# Antibody Fv against a DUF86 domain-containing protein

The target is a DUF86 domain-containing protein from a Chloroflexota bacterium.

Target sequence: MMPKDDTVYLREILDCLALIEEYVAGVSYETFLRERMRRDAVIKQIENVGEAARKLSKDFRKQHFEVPWVQIIAMRHVATHEYSSLDWKVVWDTATLDIAPLKEAIQKILAQG

Starting Fv, numbered sequentially along each chain: VH: QVQLVQSGAEVKKPGSSVKVSCKASGGTFRDYILSWVRQAPGQGLEWMGWITPIDGSTNYAQKFQGRVIITADESSNTAYMELNSLKSEDTAVYYCAKGILPWEYNLRIPPSSDFDIWGQGTMVTVSS VL: DIVLTQTPLSLPVSLGDQASISCRSSQSVPPGYFGSSLHWYLQKPGQSPKLLIYKISNRLSGVPDRFSGSGSGTDFTLKISRVEAEDLGVYFCSQTDKRLTYTFGAGTKLELK

The predicted pose of the binder on its target:
Amino acid sequence: MMPKDDTVYLREILDCLALIEEYVAGVSYETFLRERMRRDAVIKQIENVGEAARKLSKDFRKQHFEVPWVQIIAMRHVATHEYSSLDWKVVWDTATLDIAPLKEAIQKILAQG
Amino acid sequence: QVQLVQSGAEVKKPGSSVKVSCKASGGTFRDYILSWVRQAPGQGLEWMGWITPIDGSTNYAQKFQGRVIITADESSNTAYMELNSLKSEDTAVYYCAKGILPWEYNLRIPPSSDFDIWGQGTMVTVSS
Amino acid sequence: DIVLTQTPLSLPVSLGDQASISCRSSQSVPPGYFGSSLHWYLQKPGQSPKLLIYKISNRLSGVPDRFSGSGSGTDFTLKISRVEAEDLGVYFCSQTDKRLTYTFGAGTKLELK
């Protein structure tokens, strides 16, 4: 049985992941590069995912090795002090390659209960 | 600039323990992942484990599980690797390393010189 | 545990030659950035190892463009288009898994004929 706090943070992660998917849906990389508001929105949600993951209990993270928690938590700092020098191709690839599999993994954990 | 400075060389007898320190300067120590990697004379690299100082979480290579203890002290920005029940085959240079996991690069600018930082190494000799 | 098999173990070259080093993994590397990843290091005589290439094909800043990494699945290659004296040393591939455990290959010594 999952502590209530961990369930809250998992749902926060899912909400952030869904927003990232929405922000890049039907968008070309060239459009992503031109639209600063979209880039800002994606980065903010990536940071929010990392911060919510940091709040998950250690026991929960150990139980769910299928999710790369250490890597996800590290994302919480990325844009704070280095925004102007972010590698936007990496941000784009993360949003378009890594987010959907992560979302599916979190949904599976919550369905199990 | 991030720098990692390790404690000095040690000579140990079989059956004893060694504790190597790794002091970080620069950067934000609690956000690191600090690994320990060893290299026997004339041989390849062998990962021993890592620690995340932010919460003290560790992960050890199966070969060293039960013999290695990795700790971190945020107040001194220092990580430690203790290896117990030493044998002659534990003779090696022991490195600490930051940034060996490039996942920080996934969402940041191409990393500066402090993305992949290794300590100078600590020679540990185990002989009777 | 992941097993990395490097070939060759020794690679004698003349300066200016093209060099190619193979790394085969017992576990496939997925295409995204999370989870497992494959990297290349160089250790020059008397020095600590240095990261050259992370996540299959990305050169670390300051690494000359004569170095290139490629591959997918379980088969990976590091190429040096024109070997220079500063390139001599031992090359290691390394793989992380989603729990961030590390494996190193046995190394390939690049040395003059």
């Amino acid at each position: 049985m999952m502590p209530k706090d961990d369930t809250v943070y998992l749902r926060e992660i899912l909400d952030c992941l869904a927003l990232i998917e929405e922000y890049v849906a039907g968008v070309s990389y060239e459009t992503f590069l031109r639209e600063r508001m979209r880039r800002d929105a994606v980065i903010k949600q990536i940071e929010n995912v990392g911060e919510a993951a940091r709040k998950l209990s250690k026991d929960f993270r150990k139980q769910h090795f299928e999710v790369p928690w250490v890597q996800i938590i590290a994302m919480r700092h990325v844009a704070t002090h280095e925004y102007s020098s972010l590698d936007w191709k990496v941000v784009w690839d993360t949003a378009t390659l890594d987010i959907a599999p992560l979302k599916e993994a979190i949904q599976k954990i919550l369905a199990q209960g | 600039q991030v720098q990692l400075v390790q404690s000095g060389a040690e000579v140990k007898k079989p059956g004893s323990s060694v504790k190597v320190s790794c002091k970080a300067s620069g950067g934000t120590f609690r956000d690191y992942i600090l690994s320990w990697v060893r290299q026997a004379p004339g041989q390849g690299l062998e990962w021993m484990g890592w620690i995340t100082p932010i919460d003290g979480s560790t992960n050890y290579a199966q070969k060293f599980q039960g013999r290695v203890i990795i700790t971190a002290d945020e107040s001194s920005n220092t990580a430690y690797m203790e290896l117990n029940s030493l044998k002659s085959e534990d003779t090696a240079v022991y490195y600490c390393a930051k940034g060996i996991l490039p996942w920080e690069y996934n969402l940041r600018i191409p990393p500066s010189s402090d993305f992949d930082i290794w300590g100078q190494g600590t020679m540990v000799t185990v002989s009777s | 545990d992941i097993v990395l098999t490097q070939t060759p173990l020794s690679l004698p070259v003349s300066l200016g030659d093209q060099a190619s080093i193979s790394c085969r993994s017992s576990q496939s590397v997925p295409p995204g950035y999370f989870g497992s990843s494959l990297h290349w290091y160089l250790q020059k005589p008397g020095q600590s190892p240095k990261l050259l290439i992370y996540k299959i094909s990305n050169r670390l800043s300051g690494v000359p463009d004569r170095f290139s990494g490629s591959g997918s699945g379980t088969d990976f290659t590091l190429k040096i288009s024109r070997v220079e004296a500063e390139d001599l040393g031992v090359y290691f591939c390394s793989q992380t898994d989603k729990r961030l455990t590390y494996t190193f290959g046995a190394g390939t010594k690049l040395e003059l004929k």

Every structure and binding outcome here is a computational prediction, and nothing has been measured.

## The CDR contacts with charged target residues

The first candidate combines heavy D55W, heavy N106G and light G32K, and the result is a large predicted loss. In the starting design, heavy D55 forms a salt bridge with target R61 and a backbone hydrogen bond with target K58. Heavy N106 only grazes target V90, as light G32 does target L97 and D98. The mutant cannot be placed reliably on the target. Losing the salt bridge may contribute, but no mutation is isolated. The starting design remains the incumbent, the best so far.

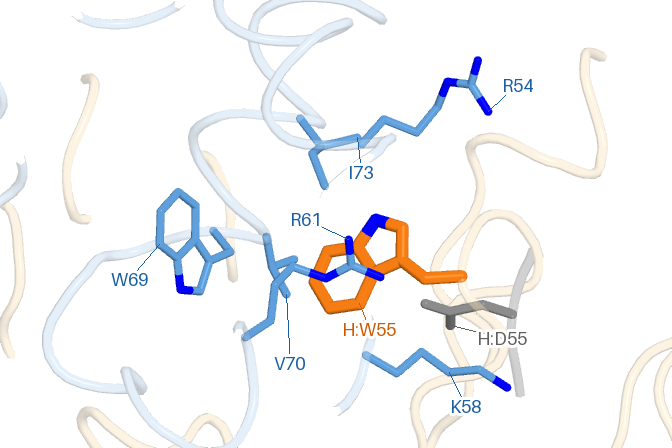
Heavy D55W beside target R54, K58, R61 and I73, with the old side chain gray, the new one orange and target residues blue. Dashes in these pictures mark polar contacts in a single prediction; only those that persist from model to model count as bonds in the text.

Heavy D31L, heavy R108K and light P31V together are predicted to impair binding. Leucine cannot make the salt bridge that heavy D31 forms with target R76. Heavy R108 has only faint contacts, including target E82 and D87, and light P31 brushes target L97. With no dependable pose for the candidate, the missing charge is only a possible explanation.

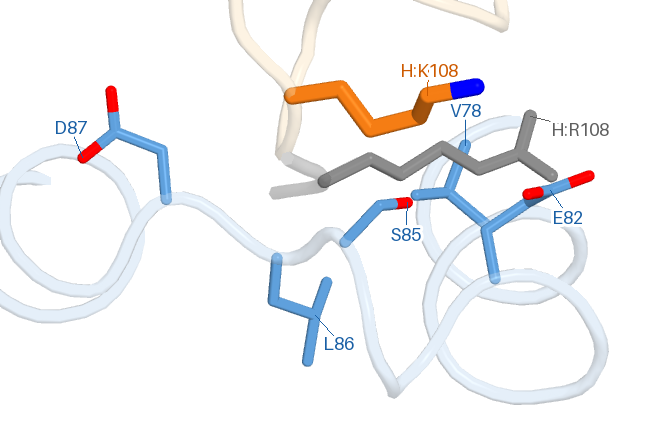
Heavy R108K with target V78, E82, S85, L86 and D87.

## Light position 34 and the surface around target M75

For heavy I109K, light F34Y and light R99K, the predicted effect is negative. Heavy I109 lies against target S85 and L86, and light R99 against target F65. Light F34 nestles among target P68, Q71, I72, M75 and D98, with a backbone hydrogen bond to D98. The candidate's placement is uncertain. Adding a charge and a hydroxyl at partly nonpolar contacts could be costly.

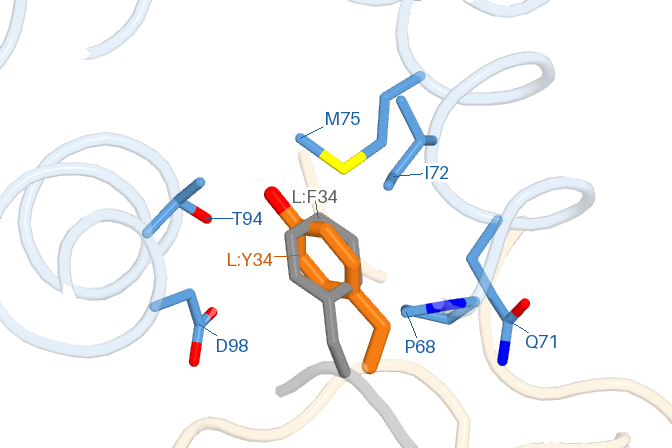
Light F34Y among target P68, Q71, I72, M75 and D98.

Light F34Y alone gives a large predicted loss. Tyrosine adds only a hydroxyl to the ring, yet no convincing bound arrangement emerges. The site around target I72 and M75 may lack room or a hydrogen-bond partner for that group. The contacts do not explain why the mutation fares worse alone than in combination.

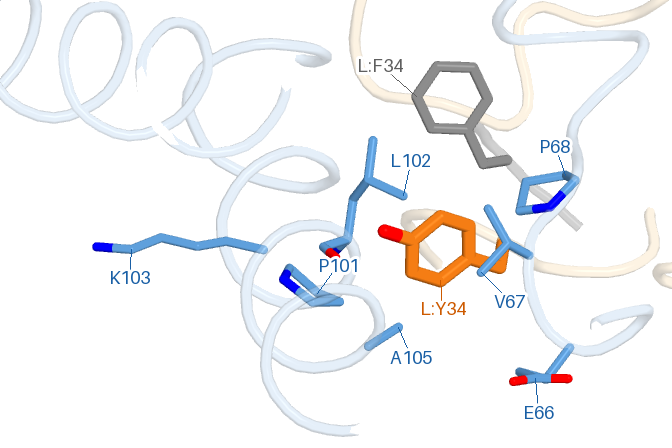
Light F34Y, with the variant laid onto the earlier design's pose, near target E66, P68, P101 and L102.

Light F34A is predicted to impair binding. Alanine removes the ring that reaches target P68, I72 and M75, and the pose is again unresolved. A methyl group is probably too small to cover this surface.

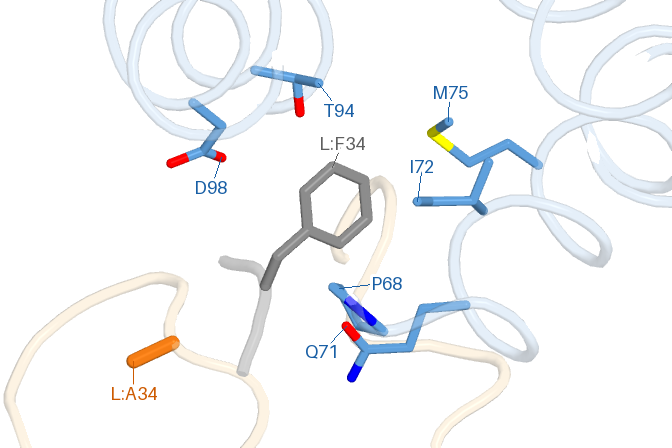
Light F34A with target P68, Q71, I72, M75 and D98.

Heavy I54Y, heavy L107I and light F34L produce a predicted gain. Where heavy L107 rests on target V78, isoleucine also reaches target H81, L86 and V90 and pairs its backbone with that of target D87. Light L34 gives up target P68 and I72 but keeps Q71, M75 and the hydrogen bond to D98. Heavy position 54 stays peripheral, shifting from target R76 toward R61 and I73. Broader nonpolar contact by CDR-H3 is a plausible cause, though the mutations are not separated. All three carry forward in the new incumbent.

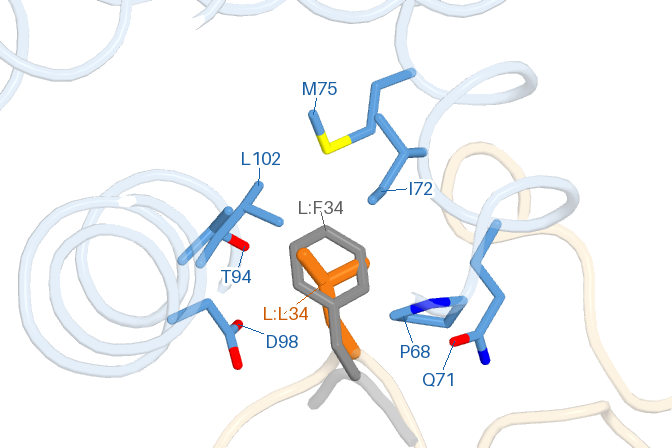
Light F34L among target P68, Q71, I72, M75 and D98.

## CDR-H1, CDR-H2 and the target's basic patch

Heavy D55Y leaves predicted binding about unchanged. The salt bridge to target R61 disappears, while tyrosine lies against target R54 and I73 and keeps the backbone hydrogen bond to K58. Elsewhere, heavy D31 loses its salt bridge to target R76, and light K98 gains a hydrogen bond to the backbone of target E66. New contacts appear to offset the lost ones, so an acid is not essential at heavy 55. The incumbent keeps its aspartate.

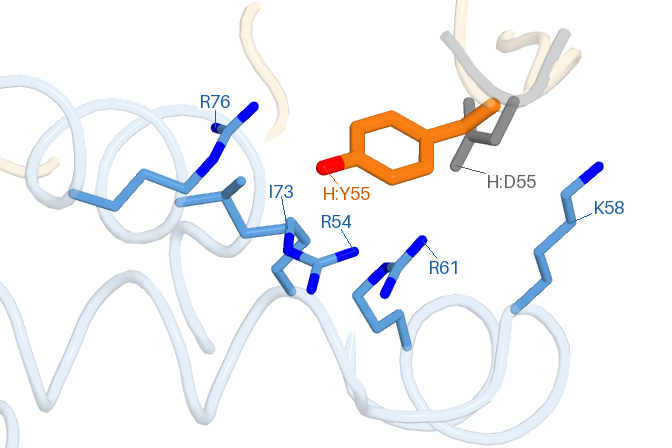
Heavy D55Y beside target R54, K58, R61, I73 and R76.

Combining heavy D31S, D55S and S57I brings a large predicted loss. The salt bridges to target R76 and R61 vanish, and none of the new residues holds a lasting contact. CDR-H3 also suffers, as heavy R108 leaves target H81 and heavy I109 leaves target D87. Unlike tyrosine, serine may be too small to make up for a lost charge through packing, although the individual effects are unknown.

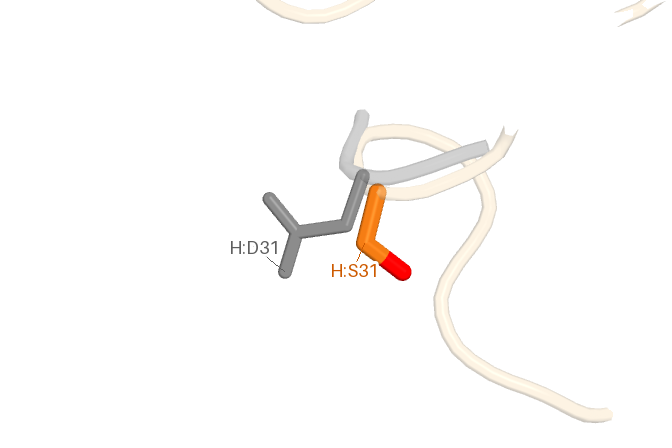
Heavy D31S, with the old binder laid onto the new pose and no target residue close enough to draw.

## CDR-H3 and the patch around target V78 and V90

Heavy I107K is predicted to improve binding. Isoleucine's contacts with target V78, H81, L86 and V90 are lost, along with its backbone bond to D87, and lysine merely skims target S85. Hydrogen bonds from heavy W103 to target T94 and heavy I109 to target S85 also go. Meanwhile, light K98 gains contact with target P68 and a hydrogen bond to the E66 backbone. These contacts do not readily explain the improvement. Heavy K107 joins the incumbent.

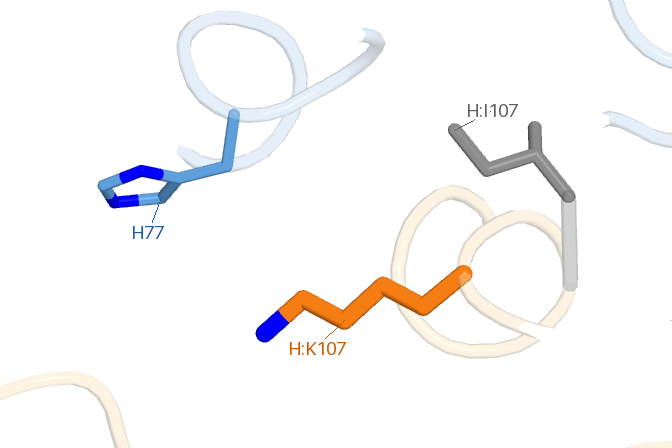
Heavy I107K near target H77, with the old binder laid onto the new pose.

With heavy Y105L, heavy N106F and light R99N, the predicted effect is positive. Heavy N106 only brushes target S85, whereas phenylalanine settles against target M75, V78, V90, V91 and T94 and makes a backbone-to-backbone hydrogen bond with D87. It thus takes over part of the surface that heavy I107 covers in the earlier design. Heavy L105 comes lightly against target V90, and light N99 keeps the contact with target F65 while adding a hydrogen bond to its backbone.

Nearby, heavy W103 moves from target M75 and T94 to H77, heavy D31 hydrogen-bonds to that histidine, and heavy P102 meets target A74. Burying an aromatic ring among methionine and valines is an appealing explanation, but the gain belongs to the set. All three mutations carry forward.

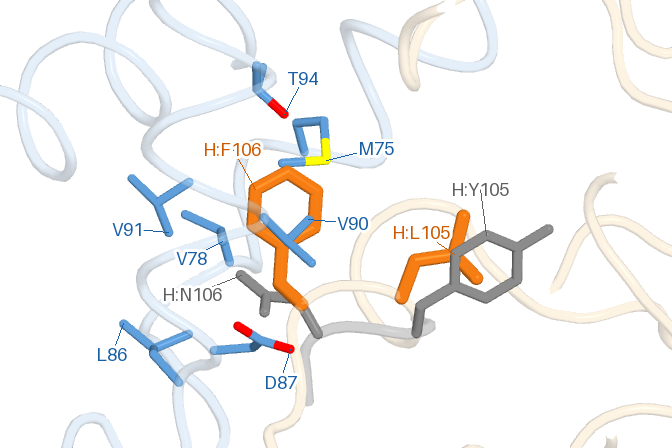
Heavy N106F and Y105L with target M75, V78, D87, V90, V91 and T94.

Heavy P111L gives a predicted loss. Neither residue makes a sustained contact with the target, so the interface offers no direct explanation. Proline restricts the backbone and may help hold CDR-H3 in shape.

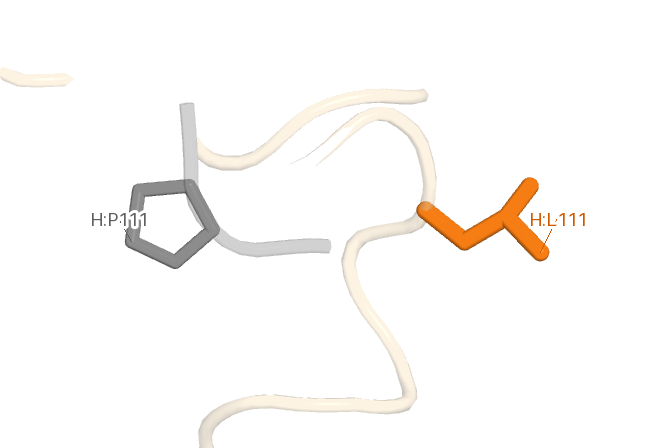
Heavy P111L, with the old binder laid onto the new pose and no target residue within drawing range.

Heavy F106L, light L34I and light N99F are predicted to impair binding severely. Heavy L106 retains most of the ring's contacts and the backbone bond to target D87, but no longer reaches target T94. Light I34 keeps its hold on target D98 and adds P68. Light F99 lies against target F65 and E66 without asparagine's hydrogen bond. Poorer filling at heavy 106 or the missing bond at light 99 may matter, although these modest changes do not fully account for so large a loss.

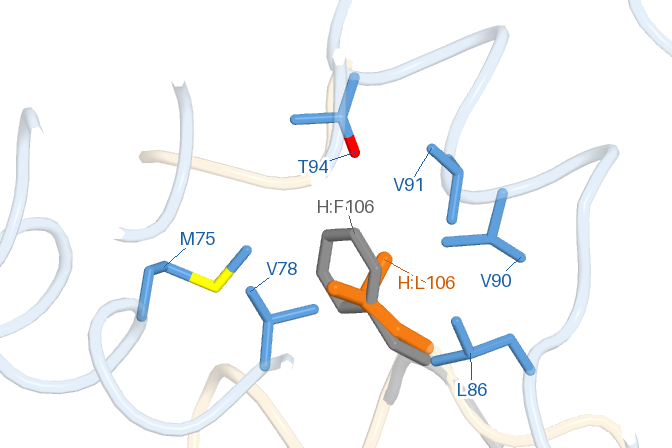
Heavy F106L among target M75, V78, L86, V90, V91 and T94.

## CDR-L1 along target D93 and D98

The candidate with heavy I33M, light G32M and light Y33H shows a large predicted loss. Light Y33 spans target V90 and D93 and has a backbone hydrogen bond to D98, whereas histidine keeps only V90. Light M32 now presses against target D98, and heavy M33 has a looser contact with target V70 than isoleucine does. Heavy D31 also loses target H77 and heavy Y54 loses target R54, though heavy K107 gains target V78 and S85. Replacing a flexible glycine and shrinking its aromatic neighbour may reshape CDR-L1, but the heavy mutation could also contribute.

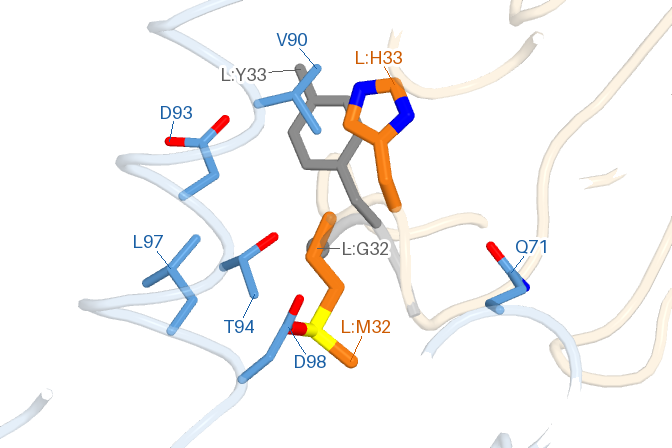
Light Y33H and G32M beside target V90, D93, T94, L97 and D98.

## The CDR3 loops and their target neighbours

Heavy Y54F, K107P and F115D have a strongly negative predicted effect. Heavy F54 keeps tyrosine's contact with target R54 but loses I73. Heavy P107 engages target V78, L86, V91 and the D87 backbone, far more than lysine does, while heavy P102 loses target Q71 and A74 and heavy D31 loses its bond to target H77. Heavy 115 has no regular target contact in either form. Proline, or a charge at the loop's base, may distort CDR-H3. Once more, richer contact at heavy 107 does not track with better predicted binding.

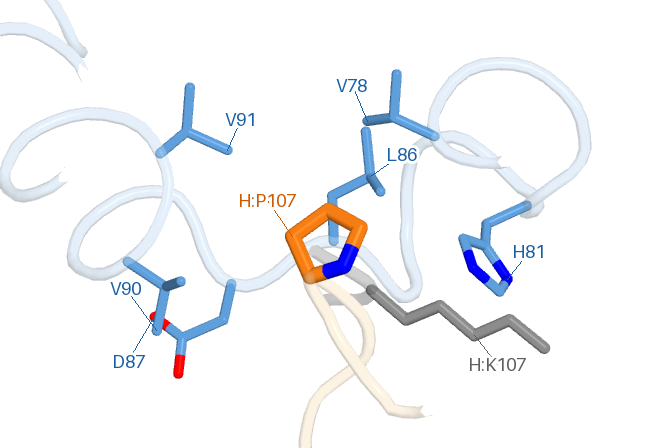
Heavy K107P with target V78, H81, L86, D87 and V91, the old binder laid onto the new pose.

Heavy P102T is predicted to be roughly neutral. Threonine preserves proline's contacts with target Q71 and A74, and adds target M75 and a hydrogen bond to the Q71 backbone. Heavy F106 loses target M75 in turn, suggesting an even trade. The incumbent retains proline.

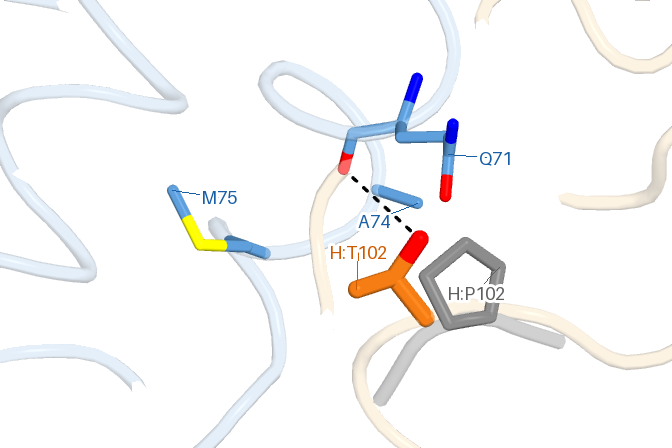
Heavy P102T beside target Q71, A74 and M75.

Light N99K results in a predicted loss. Lysine still touches target F65 but lacks the hydrogen bond to its backbone, and neighbouring light K98 loses its backbone bond to target Q71. Arginine and phenylalanine also fail to hydrogen-bond to target F65 from this position, which suggests that the short amide has the most suitable reach.

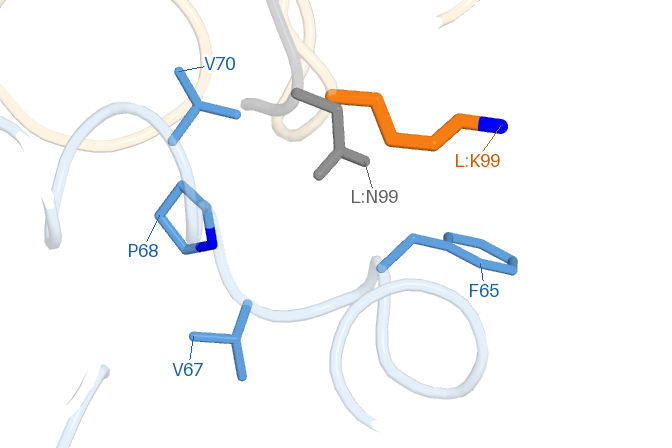
Light N99K with target F65, V67, P68 and V70.

Heavy W103Y, heavy F106N and light L34Y together give a large predicted loss. Heavy W103 covers target A74, H77, V78 and H81, while the smaller tyrosine reaches only A74 and H77. Heavy N106 surrenders phenylalanine's nonpolar packing and backbone bond for glancing contacts, and heavy R108 loses target D87. Light Y34 leaves target D98 for P68, P101 and L102. Each mutation could contribute, and the outcome agrees with tyrosine's earlier poor showing at light 34. The incumbent stands.

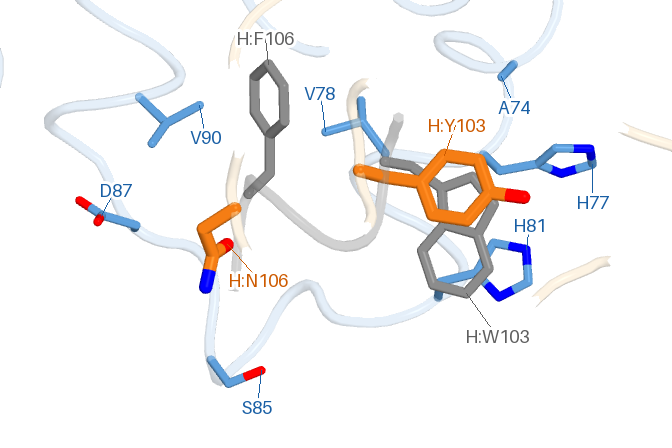
Heavy F106N and W103Y with target A74, H77, V78, H81, D87 and V90.

## The whole interface

The best design overall carries heavy I54Y, Y105L, N106F and L107K (by way of isoleucine), with light F34L and R99N. It shows a large predicted gain over the start, and its interface is modelled with confidence.

Final Fv: VH: QVQLVQSGAEVKKPGSSVKVSCKASGGTFRDYILSWVRQAPGQGLEWMGWITPYDGSTNYAQKFQGRVIITADESSNTAYMELNSLKSEDTAVYYCAKGILPWELFKRIPPSSDFDIWGQGTMVTVSS VL: DIVLTQTPLSLPVSLGDQASISCRSSQSVPPGYLGSSLHWYLQKPGQSPKLLIYKISNRLSGVPDRFSGSGSGTDFTLKISRVEAEDLGVYFCSQTDKNLTYTFGAGTKLELK

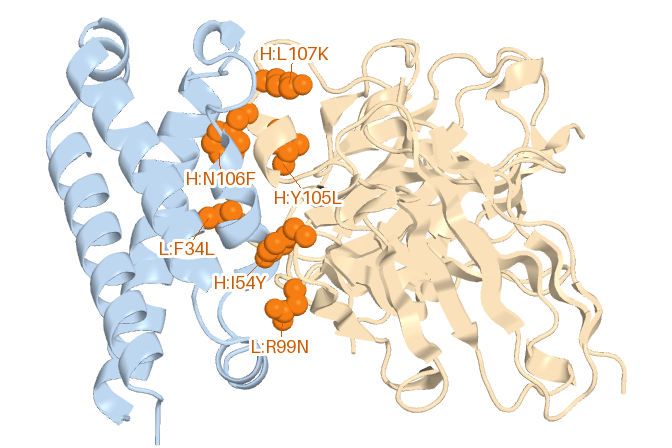
The final complex, with the target pale blue, the binder pale orange and side chains that differ from the start as orange spheres.

In CDR-H3, the predictions favor large hydrophobic side chains: phenylalanine at heavy 106 against target M75, V78, V90 and V91, and tryptophan at heavy 103 along target A74, H77 and H81. Both preferences rest on combined mutations. Backbone bonds from heavy F106 and R108 to target D87 and S85 accompany this packing. Single mutations favor lysine over isoleucine at heavy 107 and proline over leucine at heavy 111, although neither favored residue has much contact with the target. Heavy 102 accepts proline or threonine.

In the light chain, the favored arrangement has Y33 and L34 making backbone bonds to target D98, K98 beside target E66 and P68, and a short amide at 99 bonding to the backbone of target F65. Nonpolar light L100, heavy I33 and heavy W50 surround target V70. At the basic patch, heavy Y54 covers target R54 and I73, and heavy 55 can either pair with target R61 as aspartate or pack as tyrosine. Heavy D31 supplies a polar partner for target H77.

The predictions argue against tyrosine or alanine at light 34 and lysine at light 99. Less directly, they also disfavor shrinking the aromatics at heavy 103, heavy 106 and light 33, or removing the acids at heavy 31 and 55 together.